Designing a minibinder against enhancer of rudimentary homolog

The target was enhancer of rudimentary homolog, a small, highly conserved protein, here from bilaterian animals. Its site lay mostly on strands, with aliphatic residues (Ile5, Leu7), aromatic ones (Tyr19, Phe70, Tyr72, Tyr79) and charged ones (Asp21, Asp66), bordered by His3 and Arg17 in loops.

Target sequence: MSHTILLVQPTKRPEGRTYTDYESVNGCMEGVCKLYEEHWKRMNPNSPSITYNISQLCDFIDDVADLSCFVYQADTQTYQPYNKDWIKEKIDMLLC

The binder had 64 residues and reached the site mainly through two helices.

Starting design: QFYNTLESFKKLIRKYLPPLKASLKFFEEIHKKYPEDEDYKNMFGWVELIKEVIEEIEEEEEEN

In silico complex, binder last:
């Protein structure tokens, strides 16, 4: 279990920066997927369901101005930062 | 839940303060080695924010 802090800047404006945390990396990756689902629902309010497409999720992540996470490392008792590309890789591993 | 206030971010940082403080030393070393690396640019913005919050927390503790 690695405590994970997710940091989101939706647009180029730093005023929009938000954060949350999770008990694990997989929990954080599921949280990113949930962000996409909530975005999709706002754009498609009349649609009865969402079908996951990894390409559409990756496009969403690419369009976010910044998406980063800090993952706790028990062996060093420090947090390690990871960027969008790392997050996309972990989500791909989780879904595939 | 996502938090967008300084007070709520401060609560999160305070909860995990020791490992975050230790991490700042490491991030500063990375910044010195790679000051213009685009991959680290946005991460240093987050590091700077966390540093400011930690300084605020520590100032409050010194006043007590």
């Amino acid at each position: 279990m690695s405590h994970t802090i997710l940091l989101v800047q939706p647009t180029k404006r730093p005023e929009g920066r938000t954060y949350t945390d999770y008990e694990s990396v997989n929990g954080c990756m599921e949280g990113v997927c949930k962000l996409y689902e909530e975005h999709w629902k706002r754009m498609n309010p009349n649609s009865p369901s969402i079908t996951y497409n990894i390409s559409q999720l990756c496009d969403f992540i690419d369009d976010v101005a910044d998406l980063s996470c800090f993952v706790y490392q028990a062996d060093t008792q420090t947090y390690q930062p990871y960027n969008k590309d790392w997050i996309k890789e972990k989500i791909d591993m989780l879904l595939c | 839940q996502f938090y967008n206030t300084l007070e709520s971010f401060k609560k999160l940082i305070r909860k995990y303060l020791p490992p975050l403080k230790a991490s700042l030393k490491f991030f500063e070393e990375i910044h010195k080695k790679y000051p213009e690396d685009e991959d680290y640019k946005n991460m240093f913005g987050w590091v700077e924010l966390i540093k400011e919050v930690i300084e605020e927390i520590e100032e409050e503790e010194e006043e007590n």

Every structure and binding outcome here came from computation, not experiment. Each variant was built on the best design so far, called the current lead, and compared with it. Substitutions always refer to the binder.

The first variant combined F2V and Y3G. Binder Phe2 had packed against target Val8, Thr18, Tyr19, Thr20 and Leu35, while binder Tyr3 touched target Tyr19 and shared a backbone hydrogen bond with it. With both in place, the target was predicted to be engaged about as well as by the starting design, which remained the current lead. Val2 reached only target Thr20, but Gly3 kept the hydrogen bond, which needs no side chain. Both rings seemed dispensable.

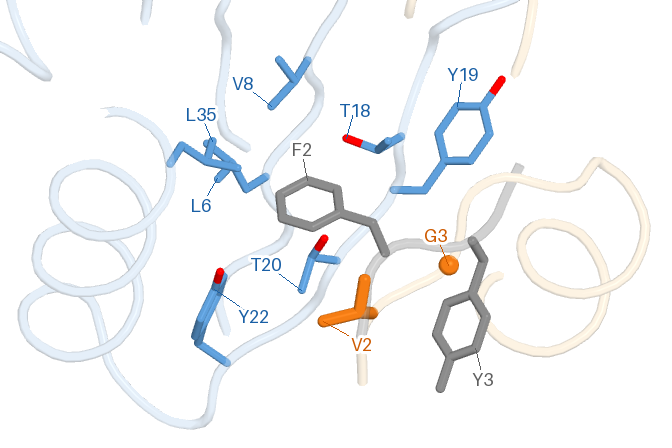
F2V and Y3G near target Thr18, Tyr19 and Thr20, with old side chains gray, new ones orange and target residues blue. Here and below, any dashes link polar atoms that lie close in one sampled model; the text follows the consensus of the predictions, so the two can differ.

Next came F27L in the first helix and N42G in the second. Binder Phe27 had rested on target Phe70 and Pro81, and binder Asn42 on target Asp66. The short version was likely better binding, and this became the current lead. Leu27 kept target Pro81, Gly42 hardly reached Asp66, and binder Met43 gained target Ser68 and Phe70 as binder Trp46 left Phe70. Smaller residues may have let the helices settle differently, though neither substitution could be credited alone.

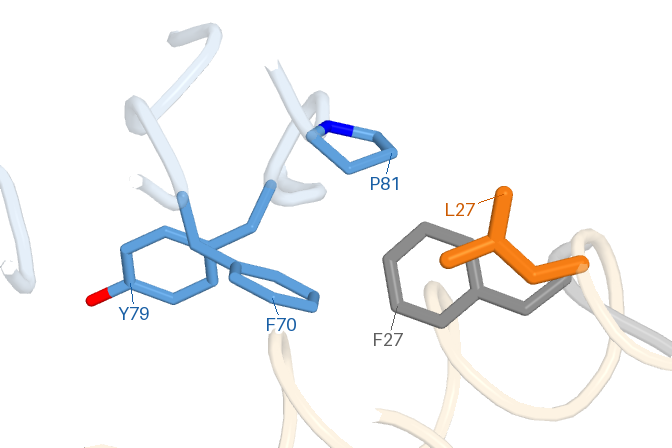
F27L beside target Phe70, Tyr79 and Pro81.

F2L, L20P and D39S followed. Binder Phe2 had covered a patch around target Thr18, Leu20 had packed on target Ile5 and Tyr79, and Asp39 had grazed target Asn83. If these were made, binding would probably be severely compromised, so they were dropped. Leu2 covered less of the patch, Pro20 lost target Ile5, and Ser39 gained a backbone hydrogen bond to target Asn83. Proline lacks the amide hydrogen that helical bonding uses, so a distorted first helix was a plausible cause.

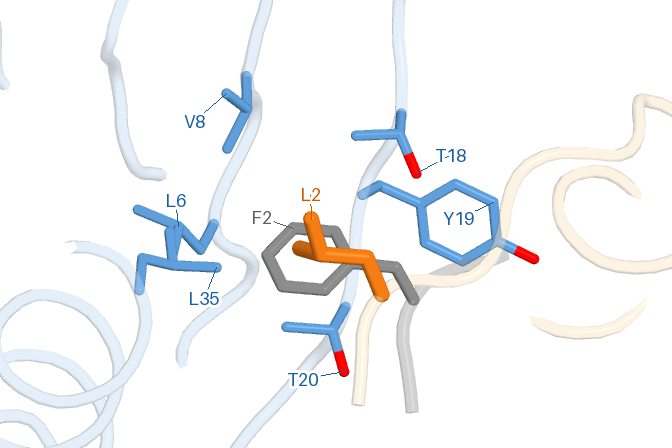
F2L near target Thr18, Thr20 and Leu35.

Another variant carried T5L, K15R and K25P, all at first-helix positions without lasting target contact. With these in place, the target was predicted to be engaged better, and the variant became the current lead. Leu5 now packed on target Tyr19, as did binder Leu12, and binder Ser8 hydrogen-bonded to it, while the binder's first two residues lost contacts. Arg15 and Pro25 stayed clear of the target. Enclosing the tyrosine, with its nonpolar ring and polar hydroxyl, may have driven the gain, although Leu5 was not isolated.

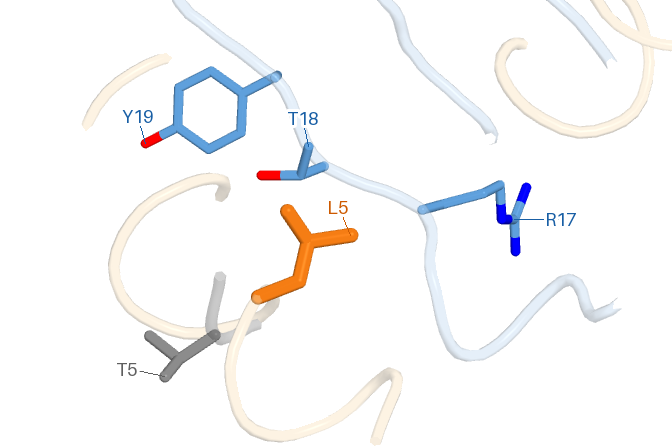
T5L beside target Arg17, Thr18 and Tyr19.

P19Q was paired with L27V. Binder Pro19 had lain against target Tyr72 and Tyr79, and Leu27 by now touched both target Phe70 and Pro81. In short, binding was likely worse, and the current lead stayed. Gln19 kept both tyrosines, but Val27 reached only target Pro81. Valine may have been too short, or glutamine a poorer partner for aromatic rings than proline.

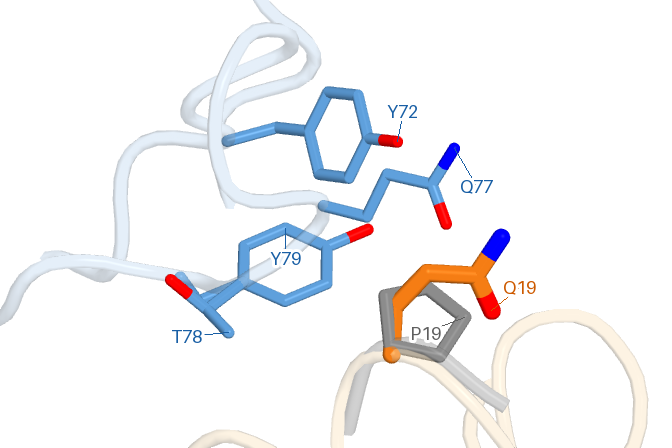
P19Q near target Tyr72 and Tyr79.

F2R, P19Y and W46D came together. Binder Phe2 now touched target Glu15, Pro19 sat on target Tyr72 and Tyr79, and Trp46 packed on target Leu7, Arg17 and Thr18. With these made, binding would probably be badly compromised, and none was kept. Arg2 made only glancing contact and binder Tyr19 retained proline's partners. Asp46 formed a salt bridge with target Arg17 and a hydrogen bond to target Tyr19, which binder Leu5 and Ser8 released. The new polar contacts perhaps could not replace a broad tryptophan ring.

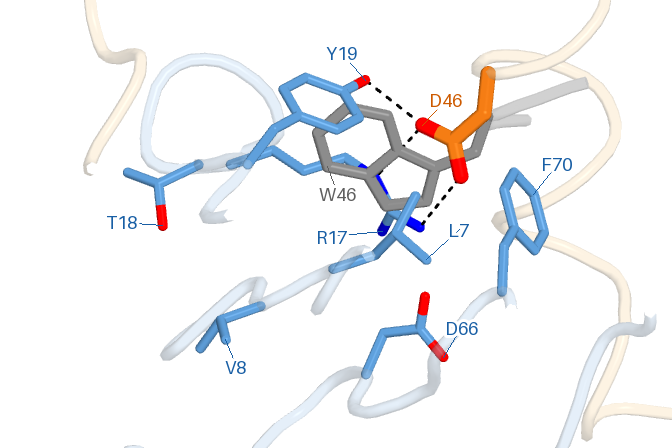
W46D among target Leu7, Arg17, Thr18 and Tyr19.

The next substitutions were F9L, F26S and M43L. Binder Phe9 had packed on target Tyr19 and made a backbone hydrogen bond with it, Phe26 had touched target Gln80 and Pro81, and Met43 target Phe70 and Pro81. The target was predicted to be engaged about as well as by the current lead, which was retained. Both leucines preserved the packing, though Leu9 lost the hydrogen bond and Ser26 lost contact. Leucine apparently sufficed at 9 and 43, and the ring at 26 seemed optional.

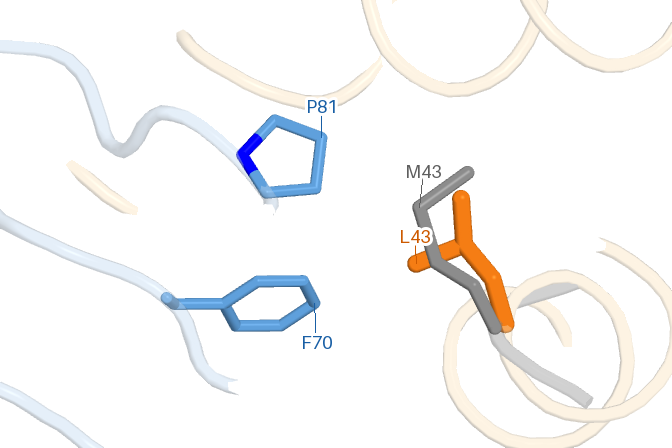
M43L beside target Phe70 and Pro81.

L12F was then joined to P19L. Binder Leu12 had sat among target Ile5, Tyr19 and Asp21, and Pro19 against target Tyr72 and Tyr79. The short version was likely worse binding, and both were set aside. Phe12 added target His3 and Leu19 kept both tyrosines, while binder Ile50 lost target Phe70. Extra bulk at either position may have shifted the binder.

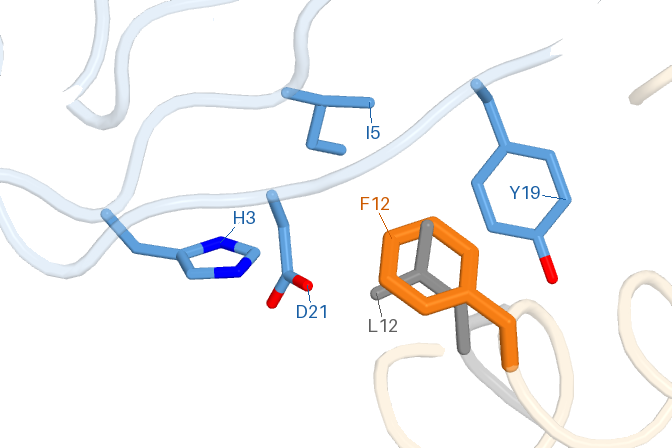
L12F among target His3, Ile5, Tyr19 and Asp21.

Y16L, A22N and S23H all altered the first helix. Binder Tyr16 had packed on target His3, Ala22 had brushed target Gln77 and Thr78, and Ser23 had hydrogen-bonded to the backbone of target Tyr79. Were these made, binding would probably be greatly compromised, so the current lead stood. No reliable bound arrangement emerged, leaving no contacts to interpret. One possibility was that histidine could not stand in for a small hydroxyl close to the target backbone.

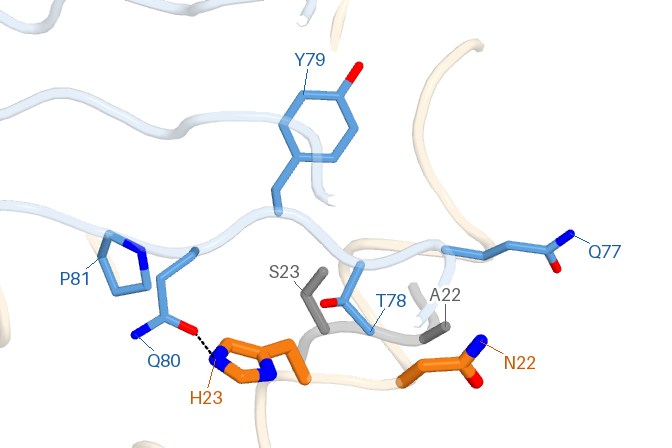
S23H and A22N near target Gln77, Thr78 and Tyr79.

F2Y and S23G changed the binder ring touching target Glu15 and the serine bonded to target Tyr79. With these in place, the target was predicted to be engaged far worse, and the pair was discarded. Tyr2 only skimmed target Glu15 and Arg17, and Gly23 hardly met target Thr78 and Tyr79. Glycine has no hydroxyl to make the serine's bond and tends to loosen helices, and either effect could have mattered.

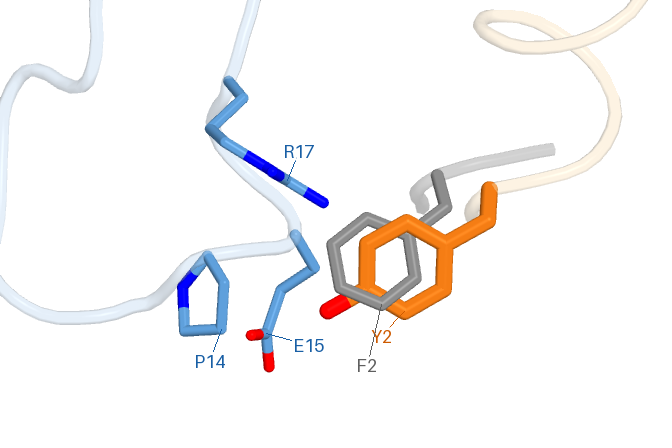
F2Y near target Pro14, Glu15 and Arg17.

L12K and P19A replaced the binder leucine on target Ile5, Tyr19 and Asp21 and the proline on target Tyr72 and Tyr79. In brief, binding was likely much worse, and neither was adopted. Ala19 kept its partners, but Lys12 touched only target Asp21, with no salt bridge, and binder Ser8 lost its bonds to target Tyr19. Despite the nearby acid, position 12 seemed to need nonpolar packing.

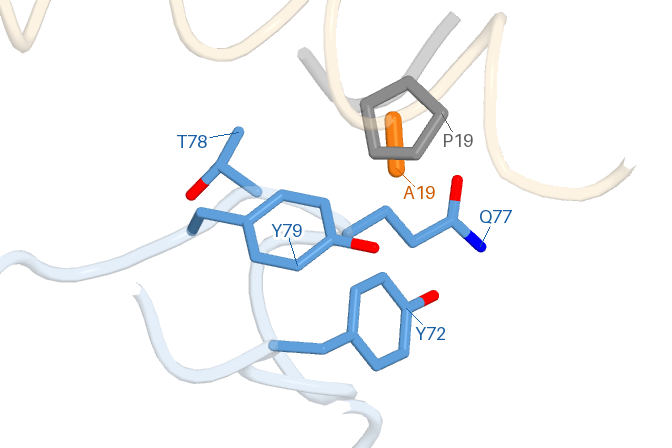
P19A near target Tyr72 and Tyr79.

L5D and W46Q followed. Binder Leu5 had rested on target Tyr19, and Trp46 on target Leu7, Arg17 and Thr18. If both were made, binding would probably be heavily compromised, so the current lead was unchanged. Asp5 made no lasting contact, Gln46 kept only target Leu7, and binder Ser8 again released target Tyr19. Removing nonpolar surface from both helices probably left this region poorly covered.

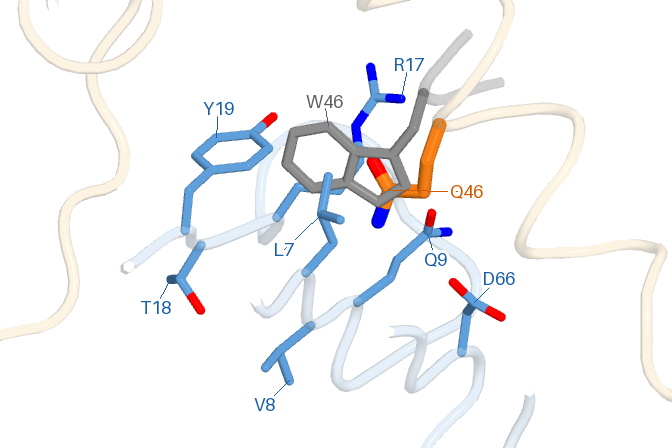
W46Q near target Leu7, Arg17 and Thr18.

F9W and M43Y enlarged the binder residues lying on target Tyr19 and on target Phe70 and Pro81, respectively. With them in place, the target was predicted to be engaged worse, and they were not carried forward. Trp9 added target Leu7 and Thr18, but binder Leu5 lost target Tyr19 and Tyr43 lost target Phe70. Since leucine had been tolerated at both positions, the larger rings may have crowded their neighbors.

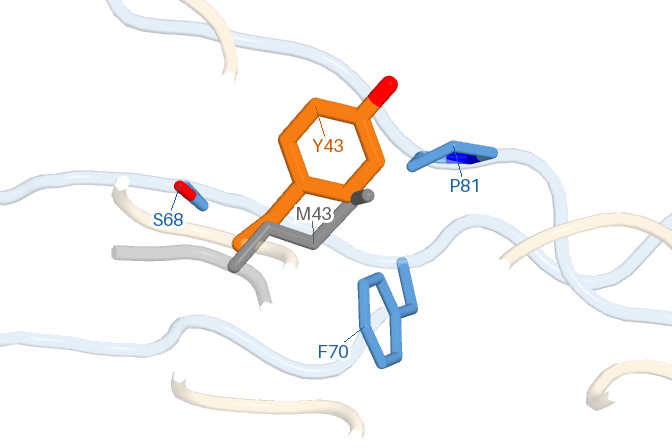
M43Y near target Ser68, Phe70 and Pro81.

L5M and L12P changed two binder leucines that shared target Tyr19, with Leu12 also touching target Ile5 and Asp21. The short version was likely far worse binding, and the current lead held. Met5 had no stable contact and Pro12 retained only target Asp21. Binder Arg15 gained a salt bridge to target Glu23, which apparently could not offset the lost packing and possible helix distortion.

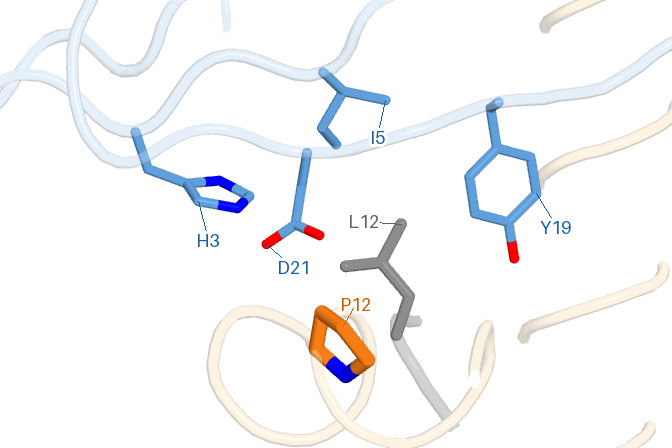
L12P near target Ile5, Tyr19 and Asp21.

F2Y and L12F then returned as a pair, replacing binder Phe2 on target Glu15 and Leu12 on target Ile5, Tyr19 and Asp21. With both made, binding would probably be about the same, so the current lead remained. Tyr2 lost contact, and Phe12 again added target His3. This tolerance suggested that S23G and P19L, their earlier companions, had been the main liabilities.

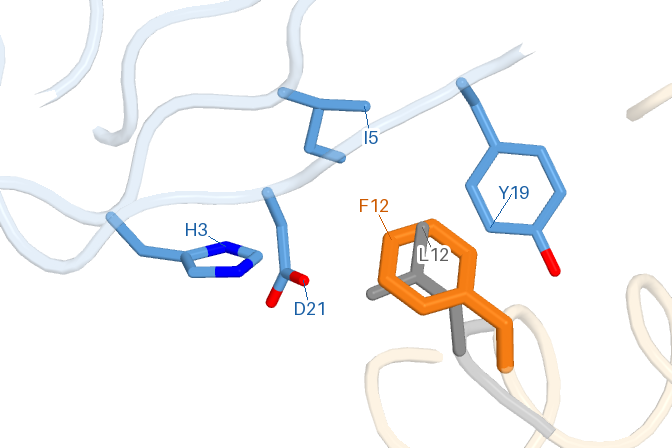
L12F beside target His3, Ile5, Tyr19 and Asp21.

P18K and P35S replaced binder prolines in the first helix and the connecting loop, neither in regular contact with the target. With these in place, the target was predicted to be engaged better, and this became the current lead. Neither new residue touched the target, and binder Met43 even lost target Phe70, so contacts did not explain the gain. A more favorable binder backbone was one possibility.

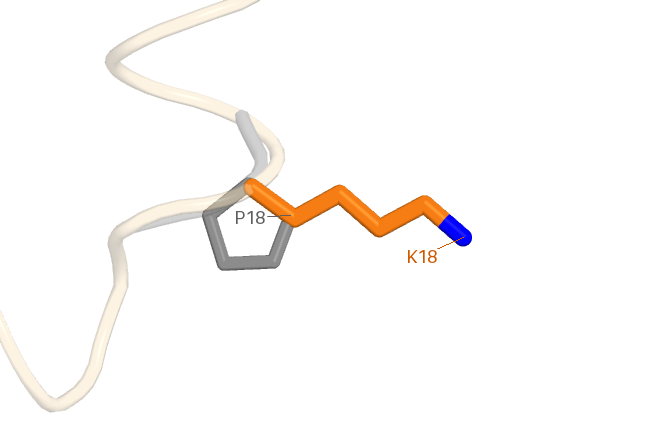
P18K, with no target residue close enough to be drawn.

Y16F and S23F replaced binder Tyr16, on target His3, and Ser23, bonded to the backbone of target Tyr79. In short, binding was likely much worse, and both were dropped. Phe16 kept target His3. Phe23 spread over target Phe70, Tyr79, Gln80 and Pro81 and made a backbone bond to target Thr78, but the serine's bond was gone. As with histidine and glycine, the missing hydroxyl was a plausible cause.

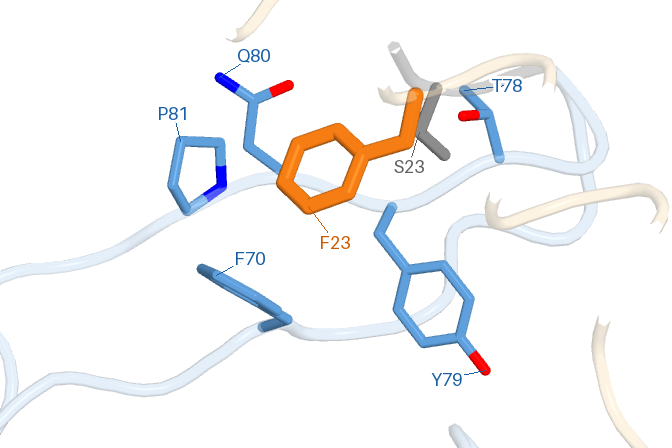
S23F among target Phe70, Tyr79, Gln80 and Pro81.

F9L, L12D and F26M altered binder Phe9 on target Tyr19, Leu12 on target Ile5, Tyr19 and Asp21, and Phe26 on target Gln80 and Pro81. If these were made, binding would probably be severely compromised, and the current lead was kept. Leu9 and Met26 preserved their contacts, while Asp12 hydrogen-bonded to target Tyr19 but lost Ile5 and Asp21. Positions 9 and 26 had tolerated change before, so a negative charge beside target Asp21 was the likeliest culprit.

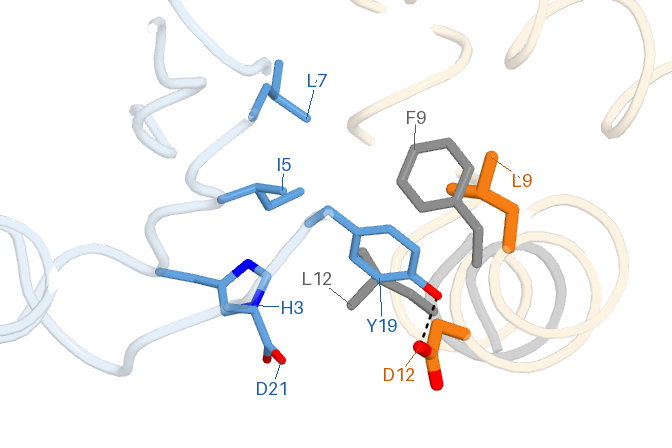
L12D and F9L near target Ile5, Tyr19 and Asp21.

The best design overall carried T5L, K15R, P18K, K25P, F27L, P35S and N42G. It was predicted to bind far better than the start, with a confidently modelled interface.

Final design: QFYNLLESFKKLIRRYLKPLKASLPFLEEIHKKYSEDEDYKGMFGWVELIKEVIEEIEEEEEEN

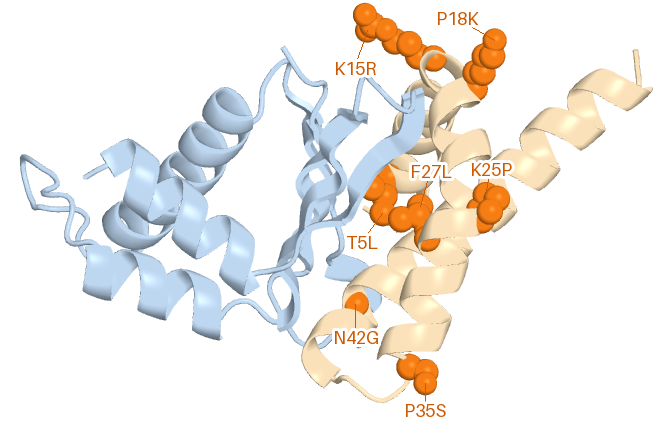
The final complex, with the target pale blue, the binder pale orange and side chains that differ from the start as orange spheres.

Because substitutions came in groups, the preferences at single positions remained inferences. The predictions favored surrounding target Tyr19 with binder Leu5, a hydrogen-bonding Ser8, phenylalanine or leucine at 9, and leucine or phenylalanine at 12, which also reached target Ile5. Farther along, they favored binder Pro19 against target Tyr72 and Tyr79, Leu20 on Tyr79, and Ser23 bonded to that tyrosine's backbone. Target Phe70 and Pro81 suited medium nonpolar binder residues, namely Leu27, methionine or leucine at 43, and Ile50, while target Leu7 and Arg17 suited the broad ring of binder Trp46.

The predictions disfavored charge at binder position 12, proline at 12 or 20, polar replacements for Trp46, larger rings at 9 and 43 together, and every tested replacement of Pro19 or Ser23.